# Design review of a minibinder against a MarR family regulator

The target was a MarR family transcriptional regulator from Micrococcaceae, or possibly one domain of it. Its binding site was mostly helical, with nonpolar side chains, several arginines and a neighbouring loop.

Target sequence: MGTVAAAGHSQALEHTLTASRALLGLVARSLAGVSDAVTLPQFRVLVLLASRGPARMGDLARLLGVHQSSFSRTAERLETAGLLLREQSPGSRREVMVSATAQGLRIVEDVTQARRREIAQVLAGLSPAEQDKVAAGFELFALAAGEPSAAETLLLGI

Starting binder, 64 residues: VVFRFKPSDSSSFDEEEYDRASAAFSELVKQYAQTTDPELRSEILDALEEALEAIAYLERLARQ

Here is the predicted structure of the unmutated complex.
């Protein structure tokens, strides 16, 4: 039996909408520093490899929601840039495995560090008690939304 | 003037549309970092939300 919790639910909805825009702006700033080095599809491949490790070409294409021919173009560009390696799969003929290079992983780490700095700047304007409230609110929201693992969070590339 | 990505009404995954949505997202990120004007930032955030929704929708289509 579903019931609408009008007043309290409305406050949480309104504040969550505002917070989502603040978070989107924060995310955008964290990505700006690498936007000239990689395109978004290229960055998402690197994020996926950072979280998953070496993977088959077909699996990566499926996870990213693109055809394998388009993924092959993206992988080739990343390999030419020194950000990705392609190798034949051990024990499986005609399968190609891909992994991120150290340079490719540094791009993911640079965005991660930029995001941490942006979050820290926002939190620095809050008292410790206010930071506790933020932590409690986001913990509840993440659980309700189906809390992703750290690897899956990196996979979203945002 | 902020670009607004408009997805097609197609019920099947379109690789070129995915590439265009992803490119729009990257360009909007650059524009966001280049301005401090609150009104322009708000418009860019609207456009970023639209591009992300299109990307998510297209990814769901590809997995079907």
């Amino acid at each position: 039996m579903g019931t609408v919790a009008a007043a309290g639910h409305s406050q949480a909805l309104e504040h969550t909408l505002t917070a989502s825009r603040a978070l989107l702006g924060l995310v955008a700033r964290s990505l700006a520093g690498v936007s000239d080095a990689v395109t978004l599809p290229q960055f998402r491949v690197l994020v996926l490899l950072a979280s998953r490790g070496p993977a088959r070409m077909g699996d990566l294409a499926r996870l990213l929601g693109v055809h394998q021919s388009s993924f092959s173009r993206t992988a080739e560009r990343l390999e030419t840039a020194g950000l990705l390696l392609r190798e034949q799969s051990p024990g499986s003929r005609r399968e190609v495995m891909v992994s991120a290079t150290a340079q490719g992983l540094r791009i993911v780490e640079d965005v991660t560090q930029a995001r941490r700095r942006e979050i820290a700047q926002v939190l620095a304007g809050l008292s410790p008690a206010e930071q506790d409230k933020v932590a409690a609110g986001f913990e509840l929201f993440a659980l309700a939304a189906g809390e992703p693992s750290a690897a899956e969070t990196l996979l979203l590339g945002i | 003037v902020v670009f607004r990505f408009k997805p097609s009404d197609s019920s099947s995954f379109d690789e070129e549309e995915y590439d265009r949505a992803s490119a729009a997202f990257s360009e909007l990120v650059k524009q966001y970092a280049q301005t401090t004007d609150p009104e322009l930032r708000s418009e860019i955030l609207d456009a970023l939300e639209e591009a992300l929704e299109a990307i998510a929708y297209l990814e769901r289509l590809a997995r079907q």

The binder's first helix laid F25, V29 and Y32 across a target surface that included A28, L31, A32 and L40. Its second helix met target R21 and L24 and, farther along, R44, while residues near both ends of the binder reached the target's G65–H67 loop.

All structures and binding effects here came from computation, not measurement. Each variant was made from, and compared with, the best design up to that point, called the template.

## F25L+L48S

The verdict on F25L+L48S was greatly reduced predicted binding. In the template, F25 on helix 1 had rested against target L31 and L40, and L48 on helix 2 against target L24. The variant could not be placed reliably on the target. A smaller side chain at one position and a polar one at the other probably removed needed hydrophobic packing, although their effects could not be separated.

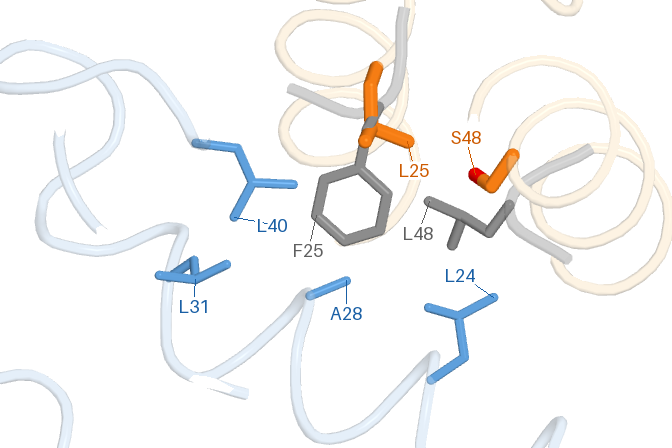
F25L+L48S beside target L24, A28, L31 and L40, with old side chains in gray, new ones in orange and target residues in blue. Only one of the repeated predictions is pictured each time, with dashes for its possible hydrogen bonds; some don't hold up in repeat predictions, and the text doesn't count them.

## E59D

After E59D, the predicted affinity for the target was lower. Binder E59, late in helix 2, had formed a salt bridge with target R44, whereas aspartate only grazed target R44 and V66. The mutation kept the charge but removed a methylene, so reach may have mattered in this template.

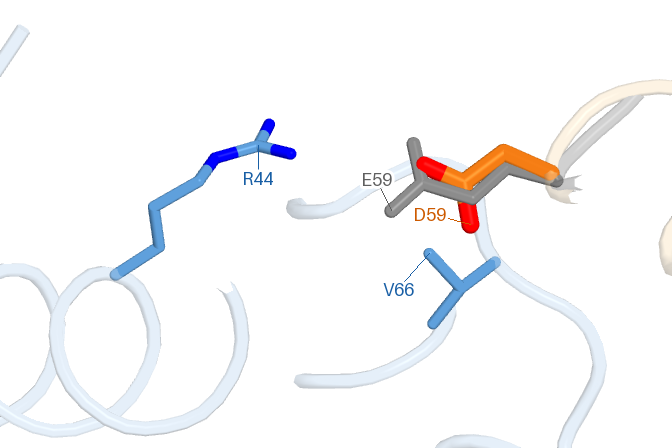
E59D near target R44 and V66, with the old binder superimposed on the new pose.

## F25N

The F25N variant was predicted to bind far less strongly. It replaced the helix 1 ring that had covered target L31 and L40 with a small polar amide, and no dependable bound arrangement emerged. As a single mutation, it showed that a change at position 25 was enough to undo the modelled interface, probably because the two target leucines needed a large nonpolar partner.

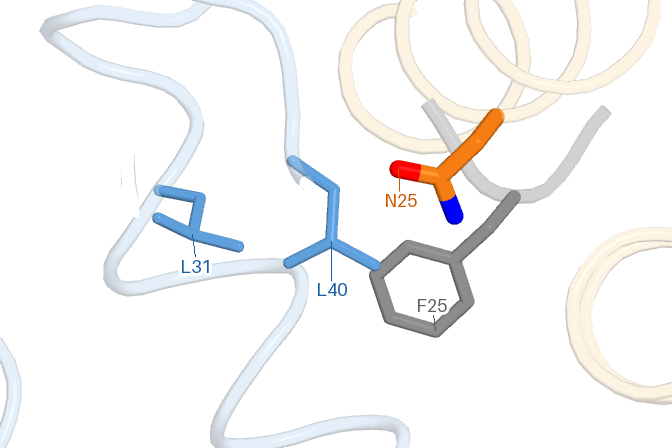
F25N with target L31 and L40.

## L45A+L48F

L45A+L48F yielded a binder expected to grip the target much less firmly than the template did. Both helix 2 leucines had touched target L24, and L45 had also lain against target R21. The variant's position on the target was uncertain. Alanine may have left a gap, or phenylalanine may have crowded its neighbours, but neither mutation was tried alone.

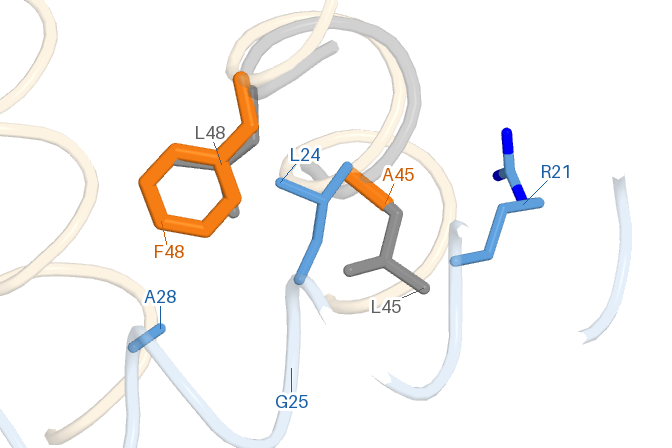
L45A+L48F beside target R21, L24, G25 and A28.

## S22N

Following S22N, the modelled complex showed improved binding. This helix 1 position sat against target P41 both before and after, so no new partner accounted for the gain. Asparagine, somewhat larger than serine but still neutral and polar, may have filled the space beside the proline better. S22N was carried forward into the template.

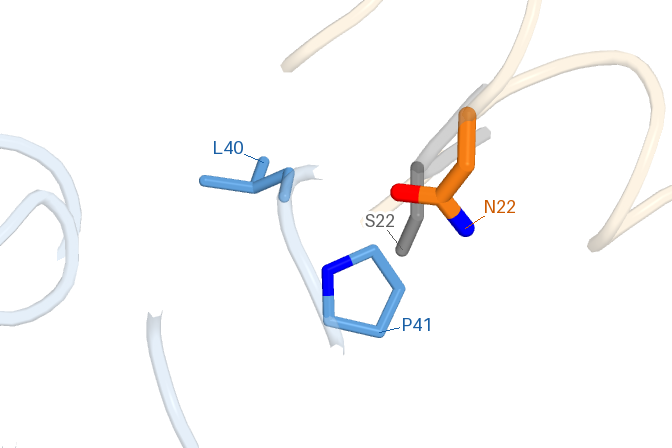
S22N next to target L40 and P41.

## E59D on the S22N template

Scoring E59D in this background suggested poorer binding to the target. This time the aspartate retained the salt bridge that glutamate had made with target R44, so a broken ion pair could not be the explanation. The shorter side chain may have formed it with less favorable geometry, though the contacts did not settle the matter.

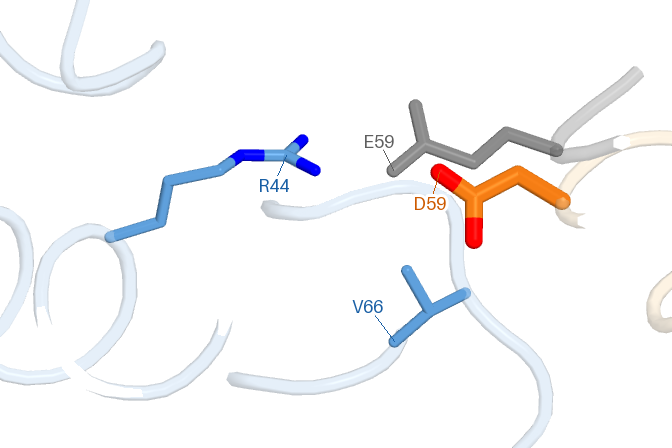
E59D with target R44 and V66.

## I55R+E59D

The computed verdict on I55R+E59D was sharply reduced binding. Binder I55, on helix 2, had made no lasting contact with the target, while E59 had paired with target R44. The variant gave no credible complex. Because E59D alone had cost less on the same template, I55R appeared to add to the damage, perhaps by disturbing the binder's own packing or by bringing positive charge near target R44.

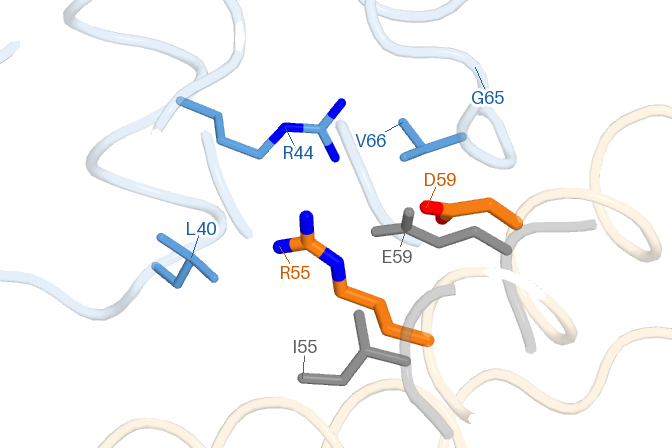
I55R+E59D near target L40, R44, G65 and V66.

## R41L+E49M

After R41L+E49M, the modelled affinity was about the same. On helix 2, leucine removed the like-charge encounter between binder R41 and target R29 but found no stable partner. Methionine gave up the salt bridge from binder E49 to target R21 while staying against target L24, and binder K30 gained packing with target D36. Relief of repulsion may have offset the lost ion pair, or both may have mattered little. Neither mutation was kept.

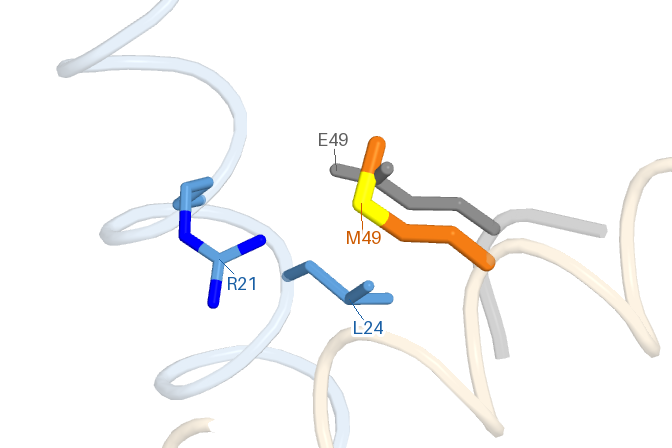
E49M beside target R21 and L24.

## N22E

The N22E variant was expected to bind much less strongly. Glutamate still lay against target P41, as asparagine had, and binder E59 even gained a contact with target V66, so the contacts did not explain the drop. One possibility was the cost of partly shielding a charged carboxylate from water against a nonpolar proline.

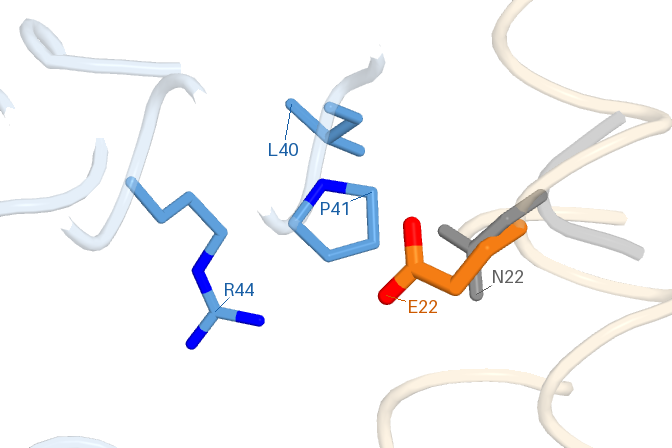
N22E with target L40, P41 and R44.

## K30Q

K30Q gave a binder predicted to hold the target about as firmly as the template did. The helix 1 lysine had formed a salt bridge with target D36. Glutamine instead hydrogen-bonded to target S35 and the backbone of target A32. One set of polar contacts apparently stood in for the other, and the template retained K30.

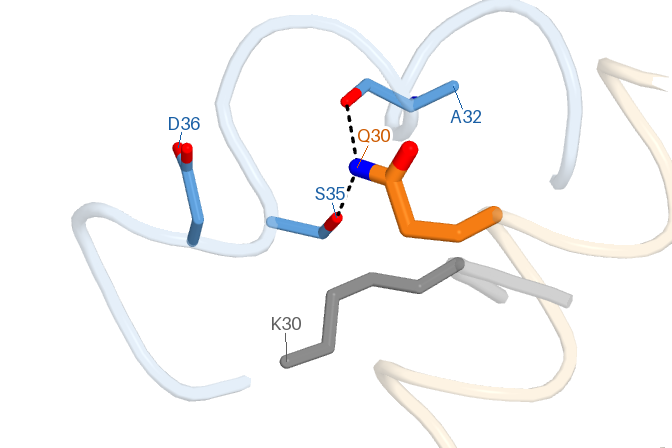
K30Q near target A32, S35 and D36.

## V29Y

Following V29Y, the complex showed severely impaired binding in the prediction. Binder V29 had nestled against target L31 and A32, one helical turn from binder F25, and with tyrosine there the binder found no well-defined place on the target. The helices probably approached too closely at this point to admit a large aromatic ring.

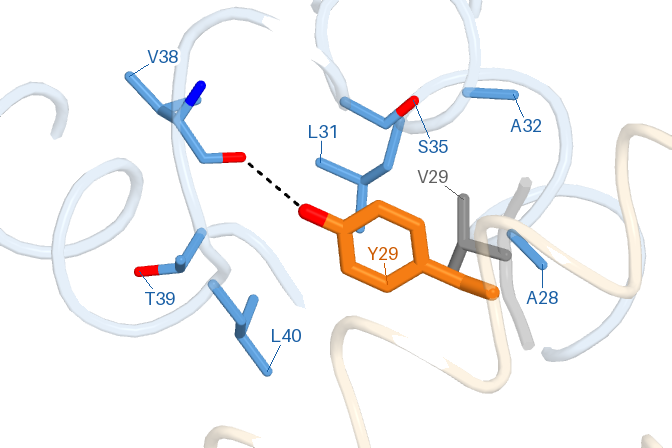
V29Y among target A28, L31, A32, S35 and L40.

## N22F

The prediction for N22F suggested poorer binding to the target. Phenylalanine kept the contact with target P41 and added one with target L40. Elsewhere, binder F13 gained packing against target H67, but binder Y18 lost its hold on target P41. The bulky ring may have competed with Y18, one turn away, so that touching more of the target brought no net benefit.

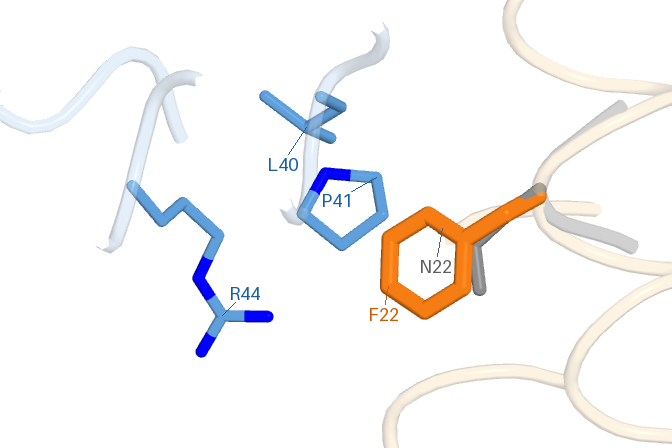
N22F beside target L40, P41 and R44.

## Y18W+R63P

The verdict on Y18W+R63P was improved predicted binding. On helix 1, tryptophan leaned on target P41 as tyrosine had. In the binder's C-terminal loop, R63 had touched target G65, whereas proline met target H67. The broader indole may have covered target P41 better, and the new proline may have stiffened the tail, but neither could be credited alone. Both joined S22N in the template.

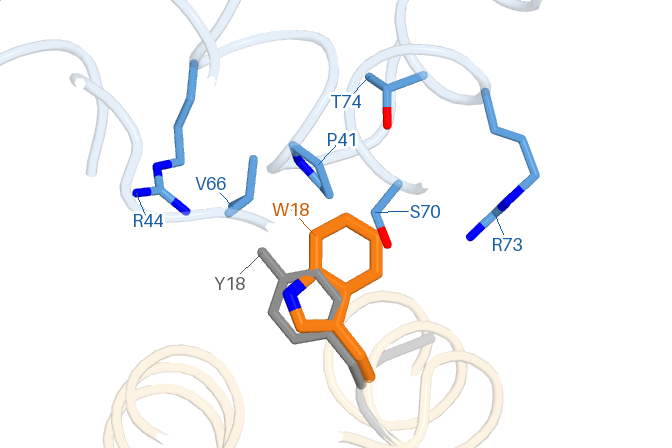
Y18W with target P41, R44, V66, S70, R73 and T74.

## E53G

After E53G, the computed affinity for the target was lower. Neither residue at this helix 2 position made a persistent contact with the target, so the interface offered no direct explanation. Glycine tends to destabilize helices, and it may have loosened the one that presented binder L45, E49 and E59.

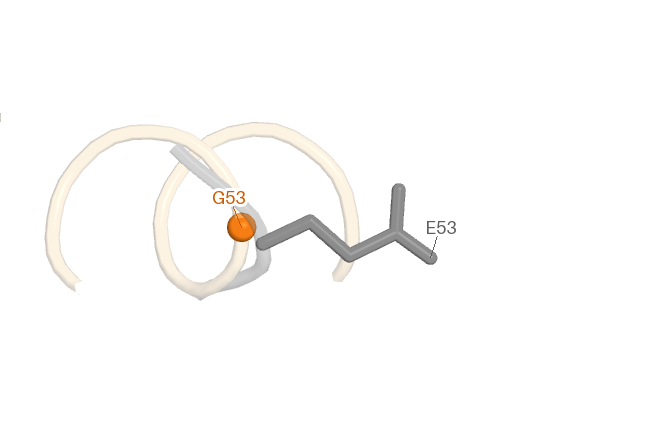
E53G, with no target residue near enough to be drawn.

## F25A+L52I

The F25A+L52I variant was modelled as binding far less strongly. Where binder F25 had covered target L31 and L40, alanine only brushed L40, while position 52 on helix 2 stayed against target I158. Binder S26 gained a hydrogen bond to the target L40 backbone, and binder A33 replaced V29 against target A32. Loss of the ring was the likelier cause, in line with F25N, although L52I could have contributed.

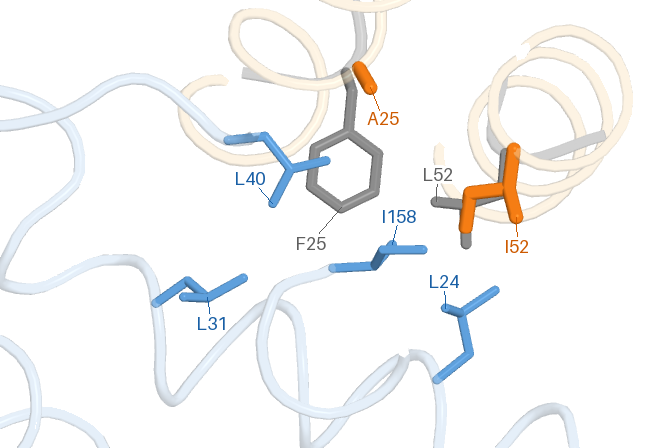
F25A+L52I near target L24, L31, L40 and I158.

## D19Y

D19Y produced a binder expected to grip the target less firmly than the template did. Binder D19, on helix 1, had formed a salt bridge with target R73. Tyrosine hydrogen-bonded to that arginine and lay against it, while binder E15 lost its own packing there. The neutral ring apparently did not make up for the lost charge pairing and the disturbed neighbour.

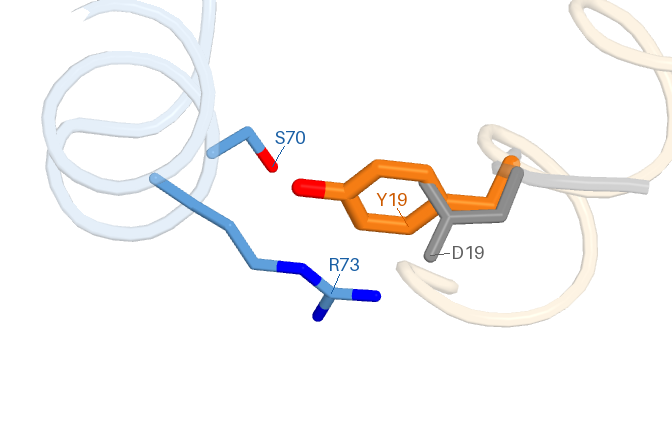
D19Y beside target S70 and R73.

## S42N

Following S42N, the predicted complex showed essentially unchanged binding. Serine and asparagine at this helix 2 position both engaged target R21 through backbone and side-chain hydrogen bonds. Either small polar residue seemed able to do the job, and S42 stayed in the template.

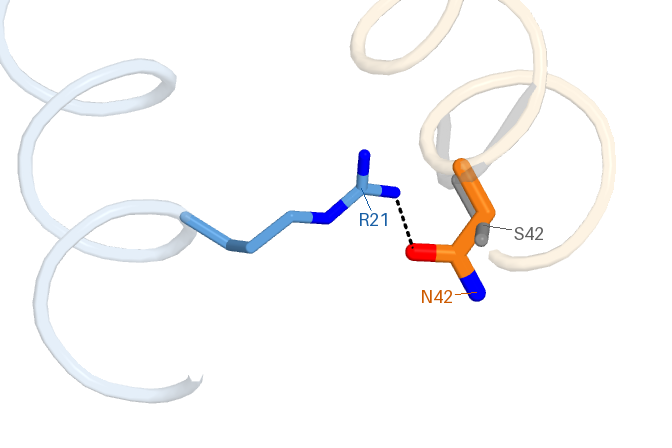
S42N with target R21.

## E59D on the Y18W+S22N+R63P template

Scoring E59D on this template suggested better binding to the target. Position 59 gave up its salt bridge with target R44 and instead settled against target V66, with a backbone hydrogen bond to target H67. Binder L61 also gained a backbone hydrogen bond to that histidine, and binder D19 a salt bridge with target R77.

The same mutation had been unfavorable before Y18W+R63P was present. With P63 already against target H67, the shorter side chain may have let the end of helix 2 draw closer to the target loop, though a role for W18 could not be excluded. E59D was kept.

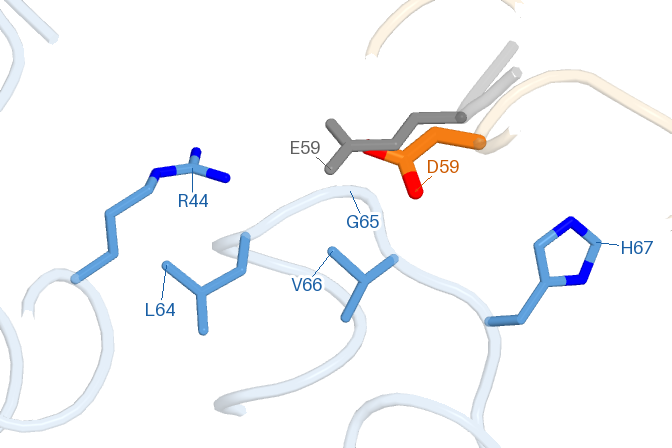
E59D beside target R44, L64, G65, V66 and H67.

## The resulting design

The best design overall carried Y18W+S22N+E59D+R63P. It was predicted to bind far better than the starting binder, and its interface was modelled with confidence.

Final sequence: VVFRFKPSDSSSFDEEEWDRANAAFSELVKQYAQTTDPELRSEILDALEEALEAIAYLDRLAPQ

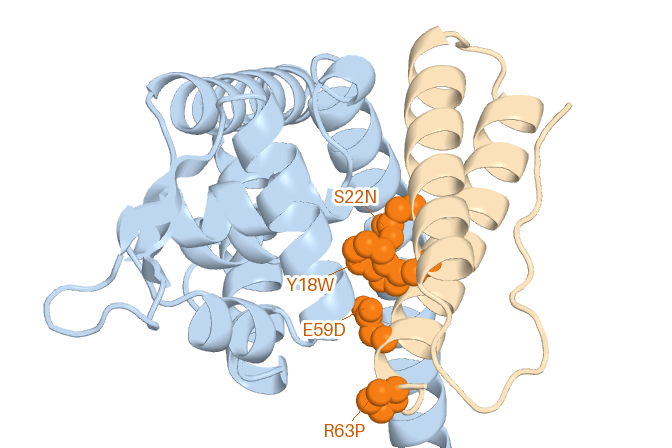
The whole final complex, with the target in pale blue, the binder in pale orange and side chains that differ from the start as orange spheres.

## What this target wanted from a binder

The predictions favored a closely fitted hydrophobic centre: a large ring at binder position 25 against target L31 and L40, and a compact valine at 29 against target A28, L31 and A32. They also favored keeping binder L45 and L48, though these were changed only in double mutations and L48 was not among the final contacts. Beside target P41, neutral asparagine did best at binder position 22, with an aromatic residue at 18.

Around that centre, the predictions preferred an acid at binder position 19, facing target R73 and R77. At the target's V66–H67 loop they favored binder D59 with P63, but aspartate helped only once Y18W+R63P was in place, and glutamate was better before that. Binder positions 30 and 42 accepted other polar residues, and R41L+E49M was tolerated as a pair.

The changes to avoid, by these predictions, were a smaller or polar residue at binder position 25, a bulky ring at 29, glutamate or phenylalanine at 22, tyrosine at 19, glycine at 53 and probably arginine at 55.